# Mutating a nanobody against thioredoxin-2

The target is bacterial thioredoxin-2.

Target sequence: MMKENNSCAQVNSEQELVSALKENNKVIALFYASWCPFCSRFLPVFKKQAESREGRFLLVRDDEESIGGKYSVQVFPTVLFFENVVVAKRLDGKAGSGIQEKQLVEFINSCSLI

Starting nanobody, numbered sequentially along the chain: QVQLVESGGGLVQPGGSLRLSCAASGFLLSDYYNYWVRQAPGKGPEWLSHMSKDGSRTKYTDSVKGRFTISRDNAKNTLYLQMNSLKPDDTAVYYCVAFGGGEGGLEYWGQGTQVTVSS

Predicted complex (target, then binder):
């Protein structure tokens, strides 16, 4: 088997985020921080859902908490569904517990990715 | 080889103060995010406070903000939690946690130290 590449793109600034959102009209973005243990546990779960869906899933690393505020992100992890650069749906994490895989799958199913 | 050892817990009256210590060996605390976590009987863990690797950022949960202070002495490789204005609701086992960060970052936990706030 070929070595798995990181198939989920990552952005580290608002400028990079906006550029990525302009390239695809429907994007599911994970806002996370490297210092967040709940994010650490959730990242592989999110990336699994991104497999075979290139361009639809995006990682937003927000260690300085300088990006998410524009989109009312107050807790990590948080998943936003963007349609034409605008937040259309959101799945906010819960402090102390994060986001579970079932919640993510149900959220993705509620999004009109096609 | 990696170890975190908490100390400084005990019995204290409401309104009292305690200072918890967490000595690290086998690694530098400044290479990790450092957390204090407590667990009261019958409750899930509450992640109270953390410090960034370089010590420049600290965060606190609302329940302890203004009463508890996280600090670190890098020369002693020791993390501290100064706890003031203690309340019975602060009764718990307190754990020191070092977290490597990012996806798959390792979590190292101490054994915990008991704090009991009771008259």
């Amino acid at each position: 088997m070929m070595k798995e590449n990181n198939s989920c793109a990552q952005v580290n600034s608002e400028q990079e985020l906006v550029s990525a959102l302009k390239e695809n009209n429907k994007v599911i973005a994970l806002f996370y921080a490297s210092w967040c243990p709940f994010c650490s546990r959730f990242l592989p779960v999110f990336k699994k859902q991104a497999e075979s869906r290139e361009g639809r899933f995006l990682l937003v690393r927000d260690d300085e908490e300088s990006i998410g505020g524009k989109y009312s992100v107050q807790v990590f992890p948080t998943v936003l569904f963007f349609e034409n650069v605008v937040v259309a749906k959101r799945l906010d994490g819960k402090a102390g517990s994060g986001i579970q895989e079932k919640q993510l799958v149900e959220f993705i199913n509620s999004c009109s990715l096609i | 080889q990696v170890q975190l050892v908490e100390s400084g817990g005990g019995l204290v009256q409401p309104g009292g103060s305690l200072r918890l210590s967490c000595a690290a060996s086998g690694f530098l605390l400044s290479d990790y995010y450092n957390y204090w976590v407590r667990q009261a009987p019958g409750k899930g863990p509450e992640w109270l406070s953390h410090m960034s690797k370089d010590g420049s950022r600290t965060k606190y949960t609302d329940s302890v903000k203004g009463r508890f202070t996280i600090s670190r002495d890098n020369a002693k490789n020791t993390l501290y939690l100064q706890m003031n204005s203690l309340k019975p609701d602060d009764t718990a086992v307190y754990y020191c946690v070092a977290f490597g960060g990012g996806e798959g970052g390792l979590e190292y936990w101490g054994q915990g130290t008991q704090v009991t706030v009771s008259s």

Every structure and binding outcome described here is a computational prediction, not a measurement.

## CDR3 and the surroundings of target W35

Trial 1 introduces G102E+E107Q into CDR3, and the modelled interaction becomes much weaker. In the starting design, binder G102 hydrogen-bonds through its backbone to target S34 and S40, while binder E107 forms a salt bridge with target R41. The variant has no reliable pose. Crowding at 102 or loss of the charge at 107 could be responsible.

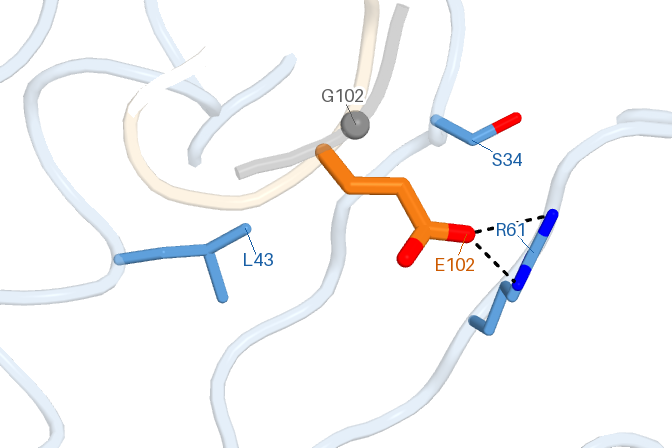
G102E near target S34, L43 and R61, with the old side chain in gray, the new one in orange and target residues in blue. Dashes in these pictures mark polar contacts in a single prediction; some don't hold up in repeat predictions, and the text doesn't count them.

In trial 2, H50L in CDR2 strengthens the modelled interaction, and this variant becomes the current lead. Histidine and leucine both pack against target W35. The nonpolar leucine probably suits the indole ring better, as it has no polar atoms to bury.

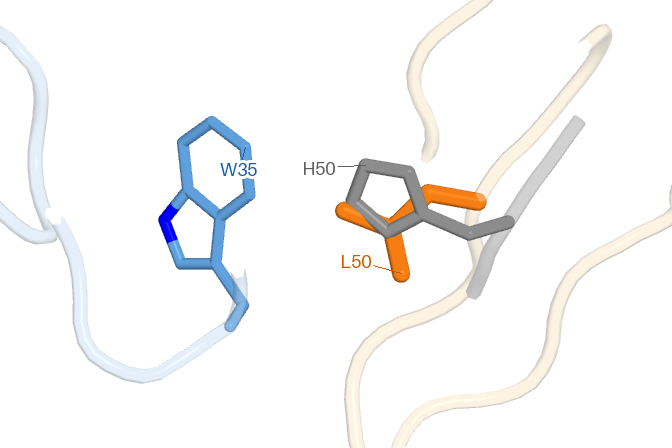
H50L beside target W35.

Trial 3 tests L50F+E107P, and the modelled interaction weakens sharply. The current lead has binder L50 against target W35 and binder E107 paired with target R41, but the variant cannot be placed with confidence. Phenylalanine may be too bulky, or proline may distort CDR3 while removing the charge.

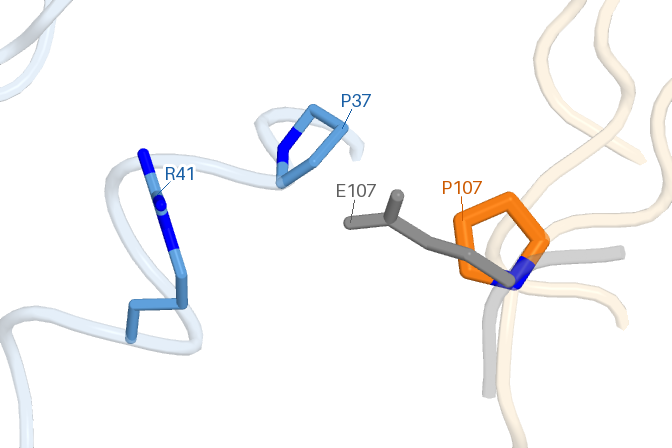
E107P near target P37 and R41.

With Y33I+E103N in trial 4, the modelled interaction is far weaker. Before the change, Y33 in CDR1 hydrogen-bonds to target S34 and packs on target W35. E103 in CDR3 lies against target L43 and P44 and forms a salt bridge with target K47. No dependable pose emerges, and the effects of losing the ring and the charge cannot be separated.

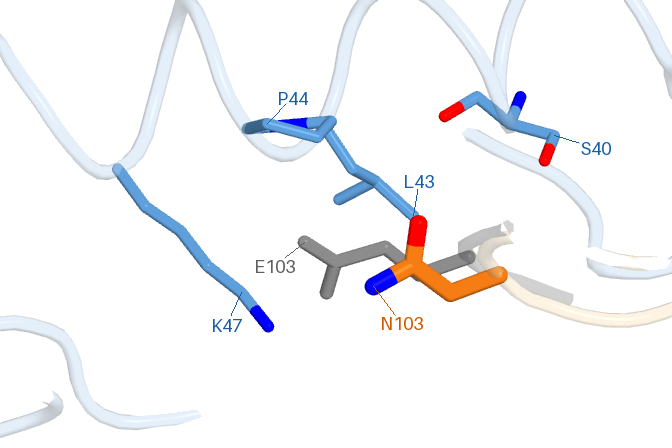
E103N with target S40, L43, P44 and K47.

Trial 5 makes Y35W in CDR1, leaving the modelled interaction essentially unchanged. Like the tyrosine, the binder's new tryptophan hydrogen-bonds to the backbone of target W35 and packs on target P37. It also packs on target W35, while binder Y33 and R57 gain packing on target S34 and E64, respectively. These additions bring no clear benefit, and the current lead keeps its tyrosine.

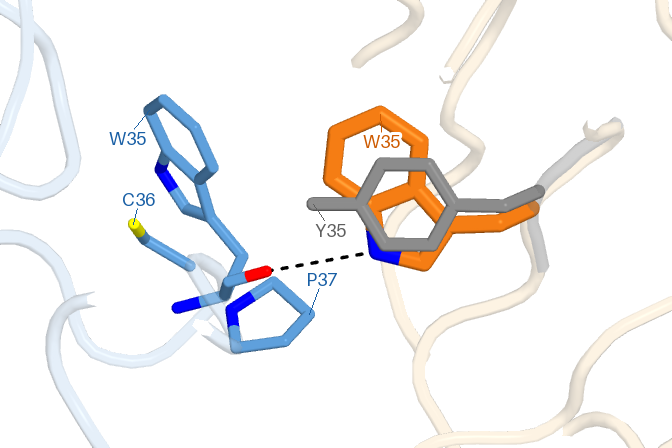
The binder's Y35W next to target W35, C36 and P37.

## The CDR3 loop

E103L, in trial 6, greatly weakens the modelled interaction. Leucine still touches target P44, but the packing on target L43 and the salt bridge with target K47 disappear. Despite its nonpolar neighbours, this position appears to benefit from an acid that can reach a basic residue.

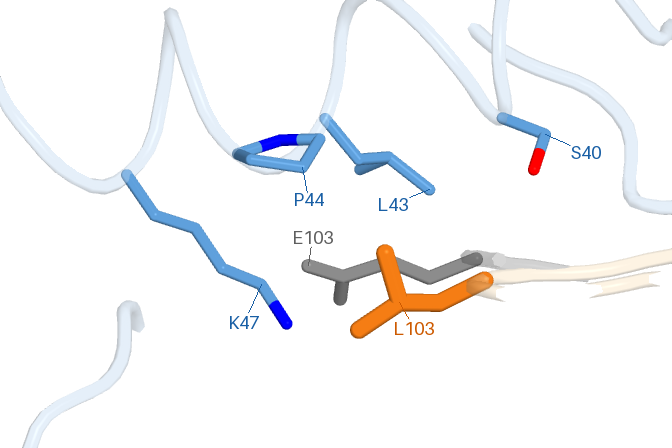
E103L facing target S40, L43, P44 and K47.

Trial 7 combines G102A+G104T and gives a stronger modelled interaction, so both mutations enter the current lead. Binder A102 keeps the backbone hydrogen bond with target S34, loses the one to S40, and packs against target Y32, S34, C39 and S40. Binder T104 gives up the glycine's hydrogen bond to target S40 and makes no persistent contact.

Binder E103 also changes partners, leaving target L43, P44 and K47 for a hydrogen bond with S34 and a salt bridge with R61. Binder Y33 gains packing on target S34. A methyl group at 102 plausibly fills a small hollow as the loop resettles, although neither mutation is tested alone.

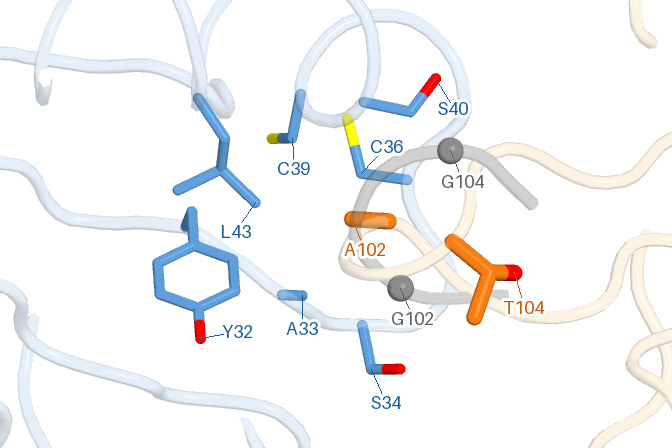
G102A+G104T among target Y32, S34, C36, C39, S40 and L43.

The modelled interaction gets weaker with G105A+E107Y in trial 8. Binder position 105 only grazes target S40, whether glycine or alanine. Binder E107 by now just brushes target P37, whereas the tyrosine packs on it and hydrogen-bonds to target S40. Binder E103 adds packing on target S34. The added contacts do not explain the decline, which might reflect a need for glycine's flexibility at 105.

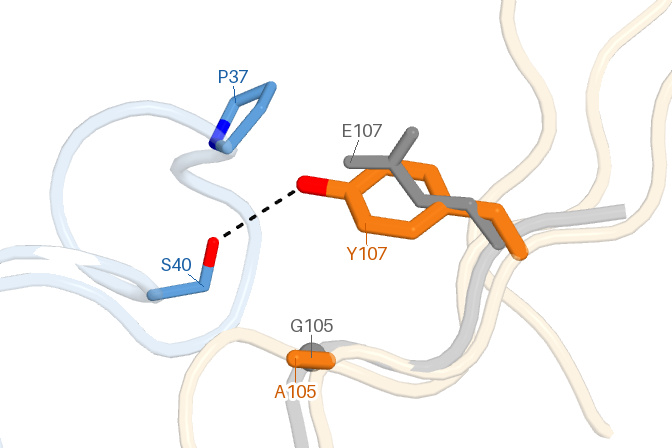
G105A+E107Y near target P37 and S40.

Trial 9 introduces G100T+G101S, and the modelled interaction strengthens. Both mutations are carried into the current lead. Binder position 100 has no lasting target contact before or after, and 101 remains only lightly in touch with target S34 and S40. The visible gain is indirect, with binder E103 now packing on target S34. Replacing these glycines may stiffen the loop in a useful shape, but their separate contributions are unknown.

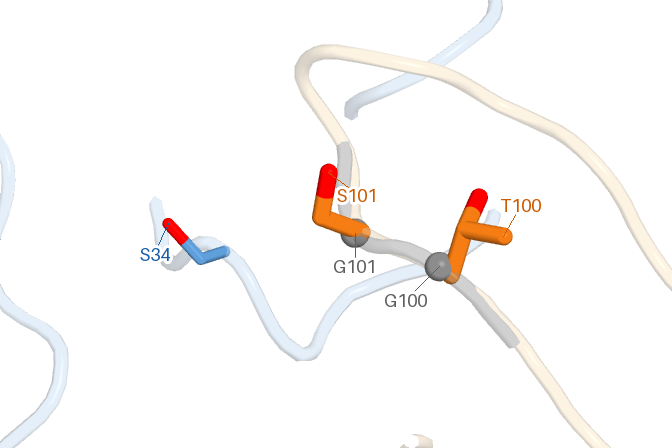
G100T+G101S near target S34.

## Aromatic positions in CDR1 and CDR3

In trial 10, Y33M+L50V makes the modelled interaction much weaker. Binder M33 retains the tyrosine's packing on target W35 but not on S34, and the shorter V50 no longer holds its contact with target W35. Binder R57 also loses its salt bridge with target E65, and binder E103 its hydrogen bond to target S34. Reduced packing around the tryptophan may loosen the wider interface.

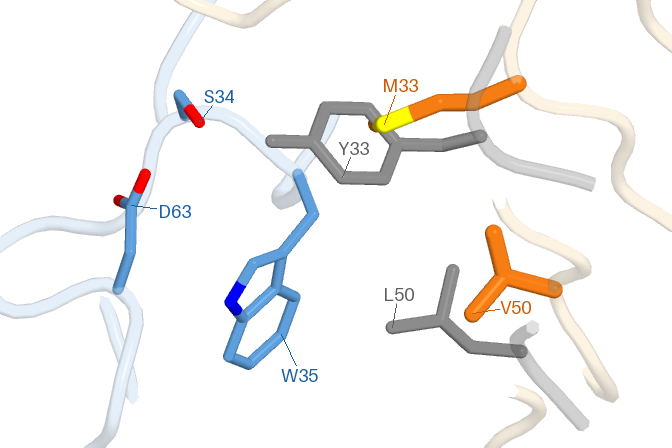
Y33M+L50V around target S34, W35 and D63.

Trial 11 pairs Y35M+E103W, and the modelled interaction is far weaker, with no trustworthy pose. Methionine lacks the hydroxyl with which binder Y35 can bond to the backbone of target W35, and the ring that packs on target P37. Tryptophan removes the acid of binder E103, which hydrogen-bonds to target Y32 and S34 and pairs with R61. Either loss could matter.

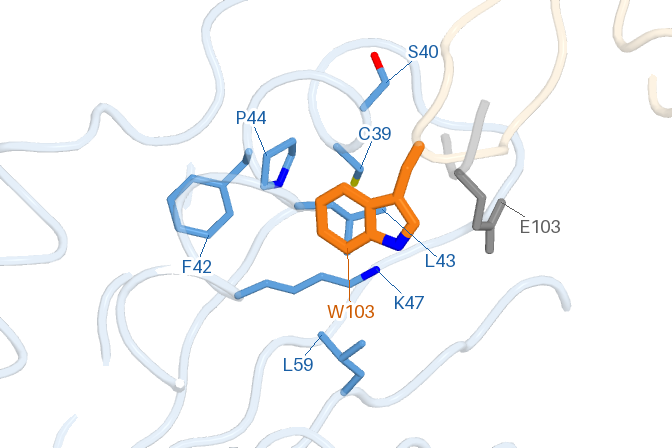
E103W overlaid on the earlier design's pose, with target S40, F42, L43, P44 and K47.

Y33E+S101K, in trial 12, weakens the modelled interaction severely and leaves the pose uncertain. An acid replaces the binder ring that packs on target S34 and W35, and a long, basic side chain replaces a serine that only skims target S34 and S40. Charges may be costly so close to this largely uncharged patch, though neither mutation is isolated.

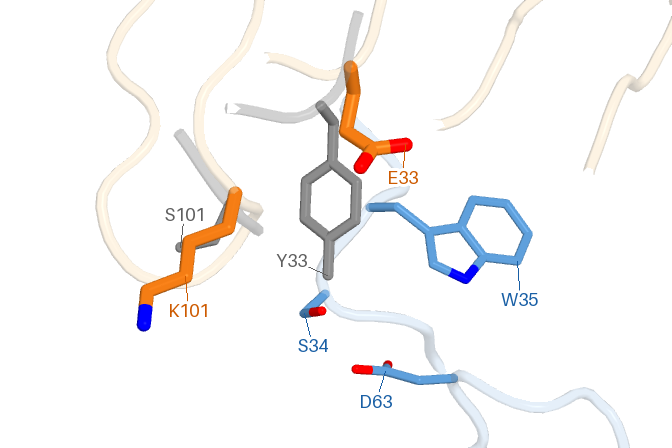
Y33E+S101K near target S34, W35 and D63.

Trial 13 makes the single CDR3 mutation F99V, and the modelled interaction becomes far weaker. The phenylalanine packs across target W35, C36, P37 and S40, while valine keeps no stable contact. Binder A102 also loses its packing on target Y32, and binder E103 its hydrogen bond to target S34. The large ring therefore seems both to cover this surface and to position the rest of the loop.

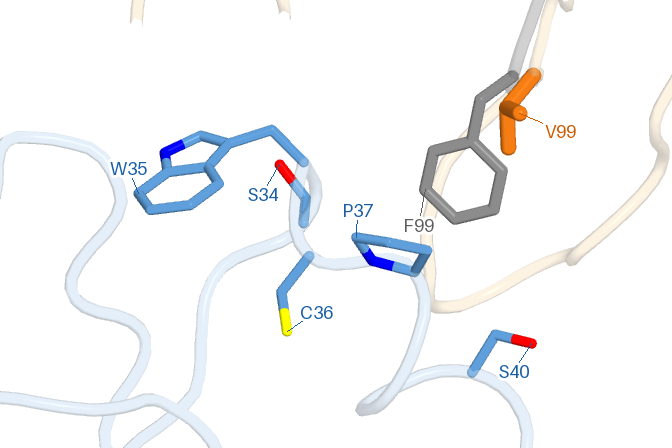
F99V opposite target S34, W35, C36, P37 and S40.

With F99V+S101I in trial 14, the modelled interaction is again much weaker than in the current lead, and no reliable pose is found. Isoleucine at 101, where serine makes only glancing contact with target S34 and S40, does not make up for the missing ring. Since F99V alone is so costly, this says little about isoleucine itself.

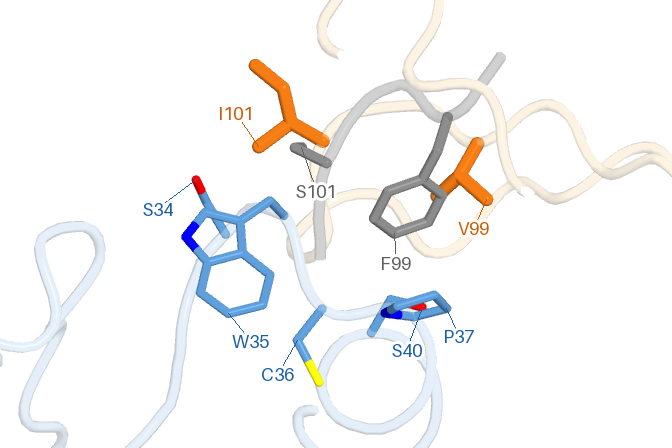
F99V+S101I opposite target S34, W35, C36, P37 and S40.

## CDR3 near target Y32 and S40

Trial 15 tests E103Y, which weakens the modelled interaction. Tyrosine keeps the hydrogen bond to target Y32 and the packing on Y32 and S34, and it reaches target L43. It loses the salt bridge with target R61 and the hydrogen bond to S34. Binder Y33 gains a hydrogen bond to target S34, while binder A102 loses contact with target Y32. As with leucine here, nonpolar contact seems a poor substitute for the charge pair.

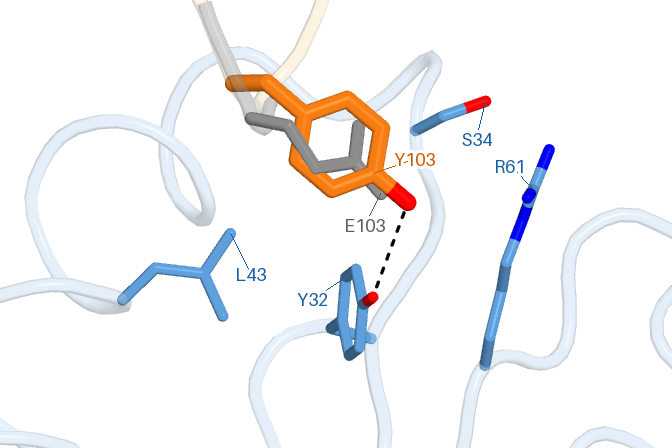
E103Y with target Y32, S34, L43 and R61.

In trial 16, G105Q yields a far weaker modelled interaction. Where glycine scarcely meets target S40, glutamine packs against it and hydrogen-bonds to its backbone, and binder S101 gains packing on target S34. The contacts do not account for the outcome. Together with trial 8, it suggests that the loop needs glycine's backbone freedom at 105.

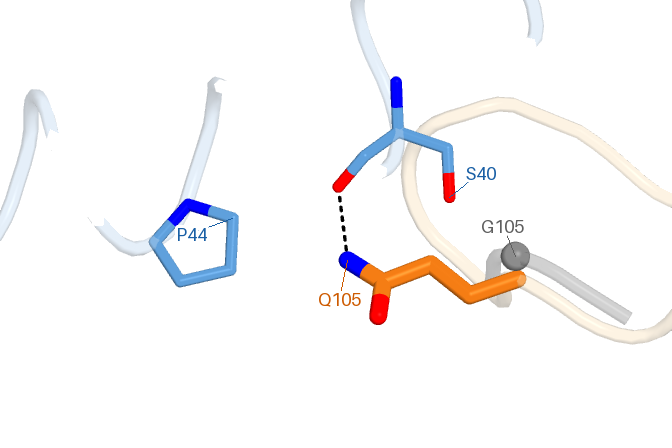
G105Q near target S40 and P44.

## The resulting design

The best design overall comes from trial 9 and carries H50L+G100T+G101S+G102A+G104T. Its modelled interaction is much stronger than that of the starting nanobody, and its interface is predicted with confidence.

Final sequence: QVQLVESGGGLVQPGGSLRLSCAASGFLLSDYYNYWVRQAPGKGPEWLSLMSKDGSRTKYTDSVKGRFTISRDNAKNTLYLQMNSLKPDDTAVYYCVAFTSAETGLEYWGQGTQVTVSS

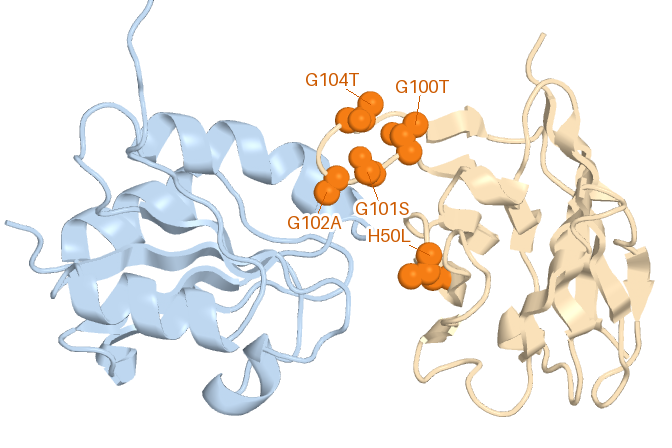
The whole final complex, with the target in pale blue, the binder in pale orange and side chains that differ from the start as orange spheres.

## What the target asks of a binder

The predictions favor aromatic and nonpolar cover for the target segment from S34 to S40, especially W35 and P37. Binder F99 supplies a large ring, and leucine suits position 50 better than histidine. Position 35 accepts tyrosine or tryptophan, both aromatic hydrogen-bond donors. Y33 is worth keeping, although it is only replaced alongside other mutations. Framework W47, never varied, packs on target P37 and F38.

At the edges, the predictions favor complementary charges. Binder E103 pairs with target R61, while the untested R57 and K59 face the acidic loop containing target E64 and E65.

Within CDR3, the favored design has a small alanine at 102 against target Y32, S34, C39 and S40, small polar residues at 100, 101 and 104, and glycine at 105. The predictions argue against shrinking F99, replacing the acid at 103, or enlarging 105 for the sake of extra contacts.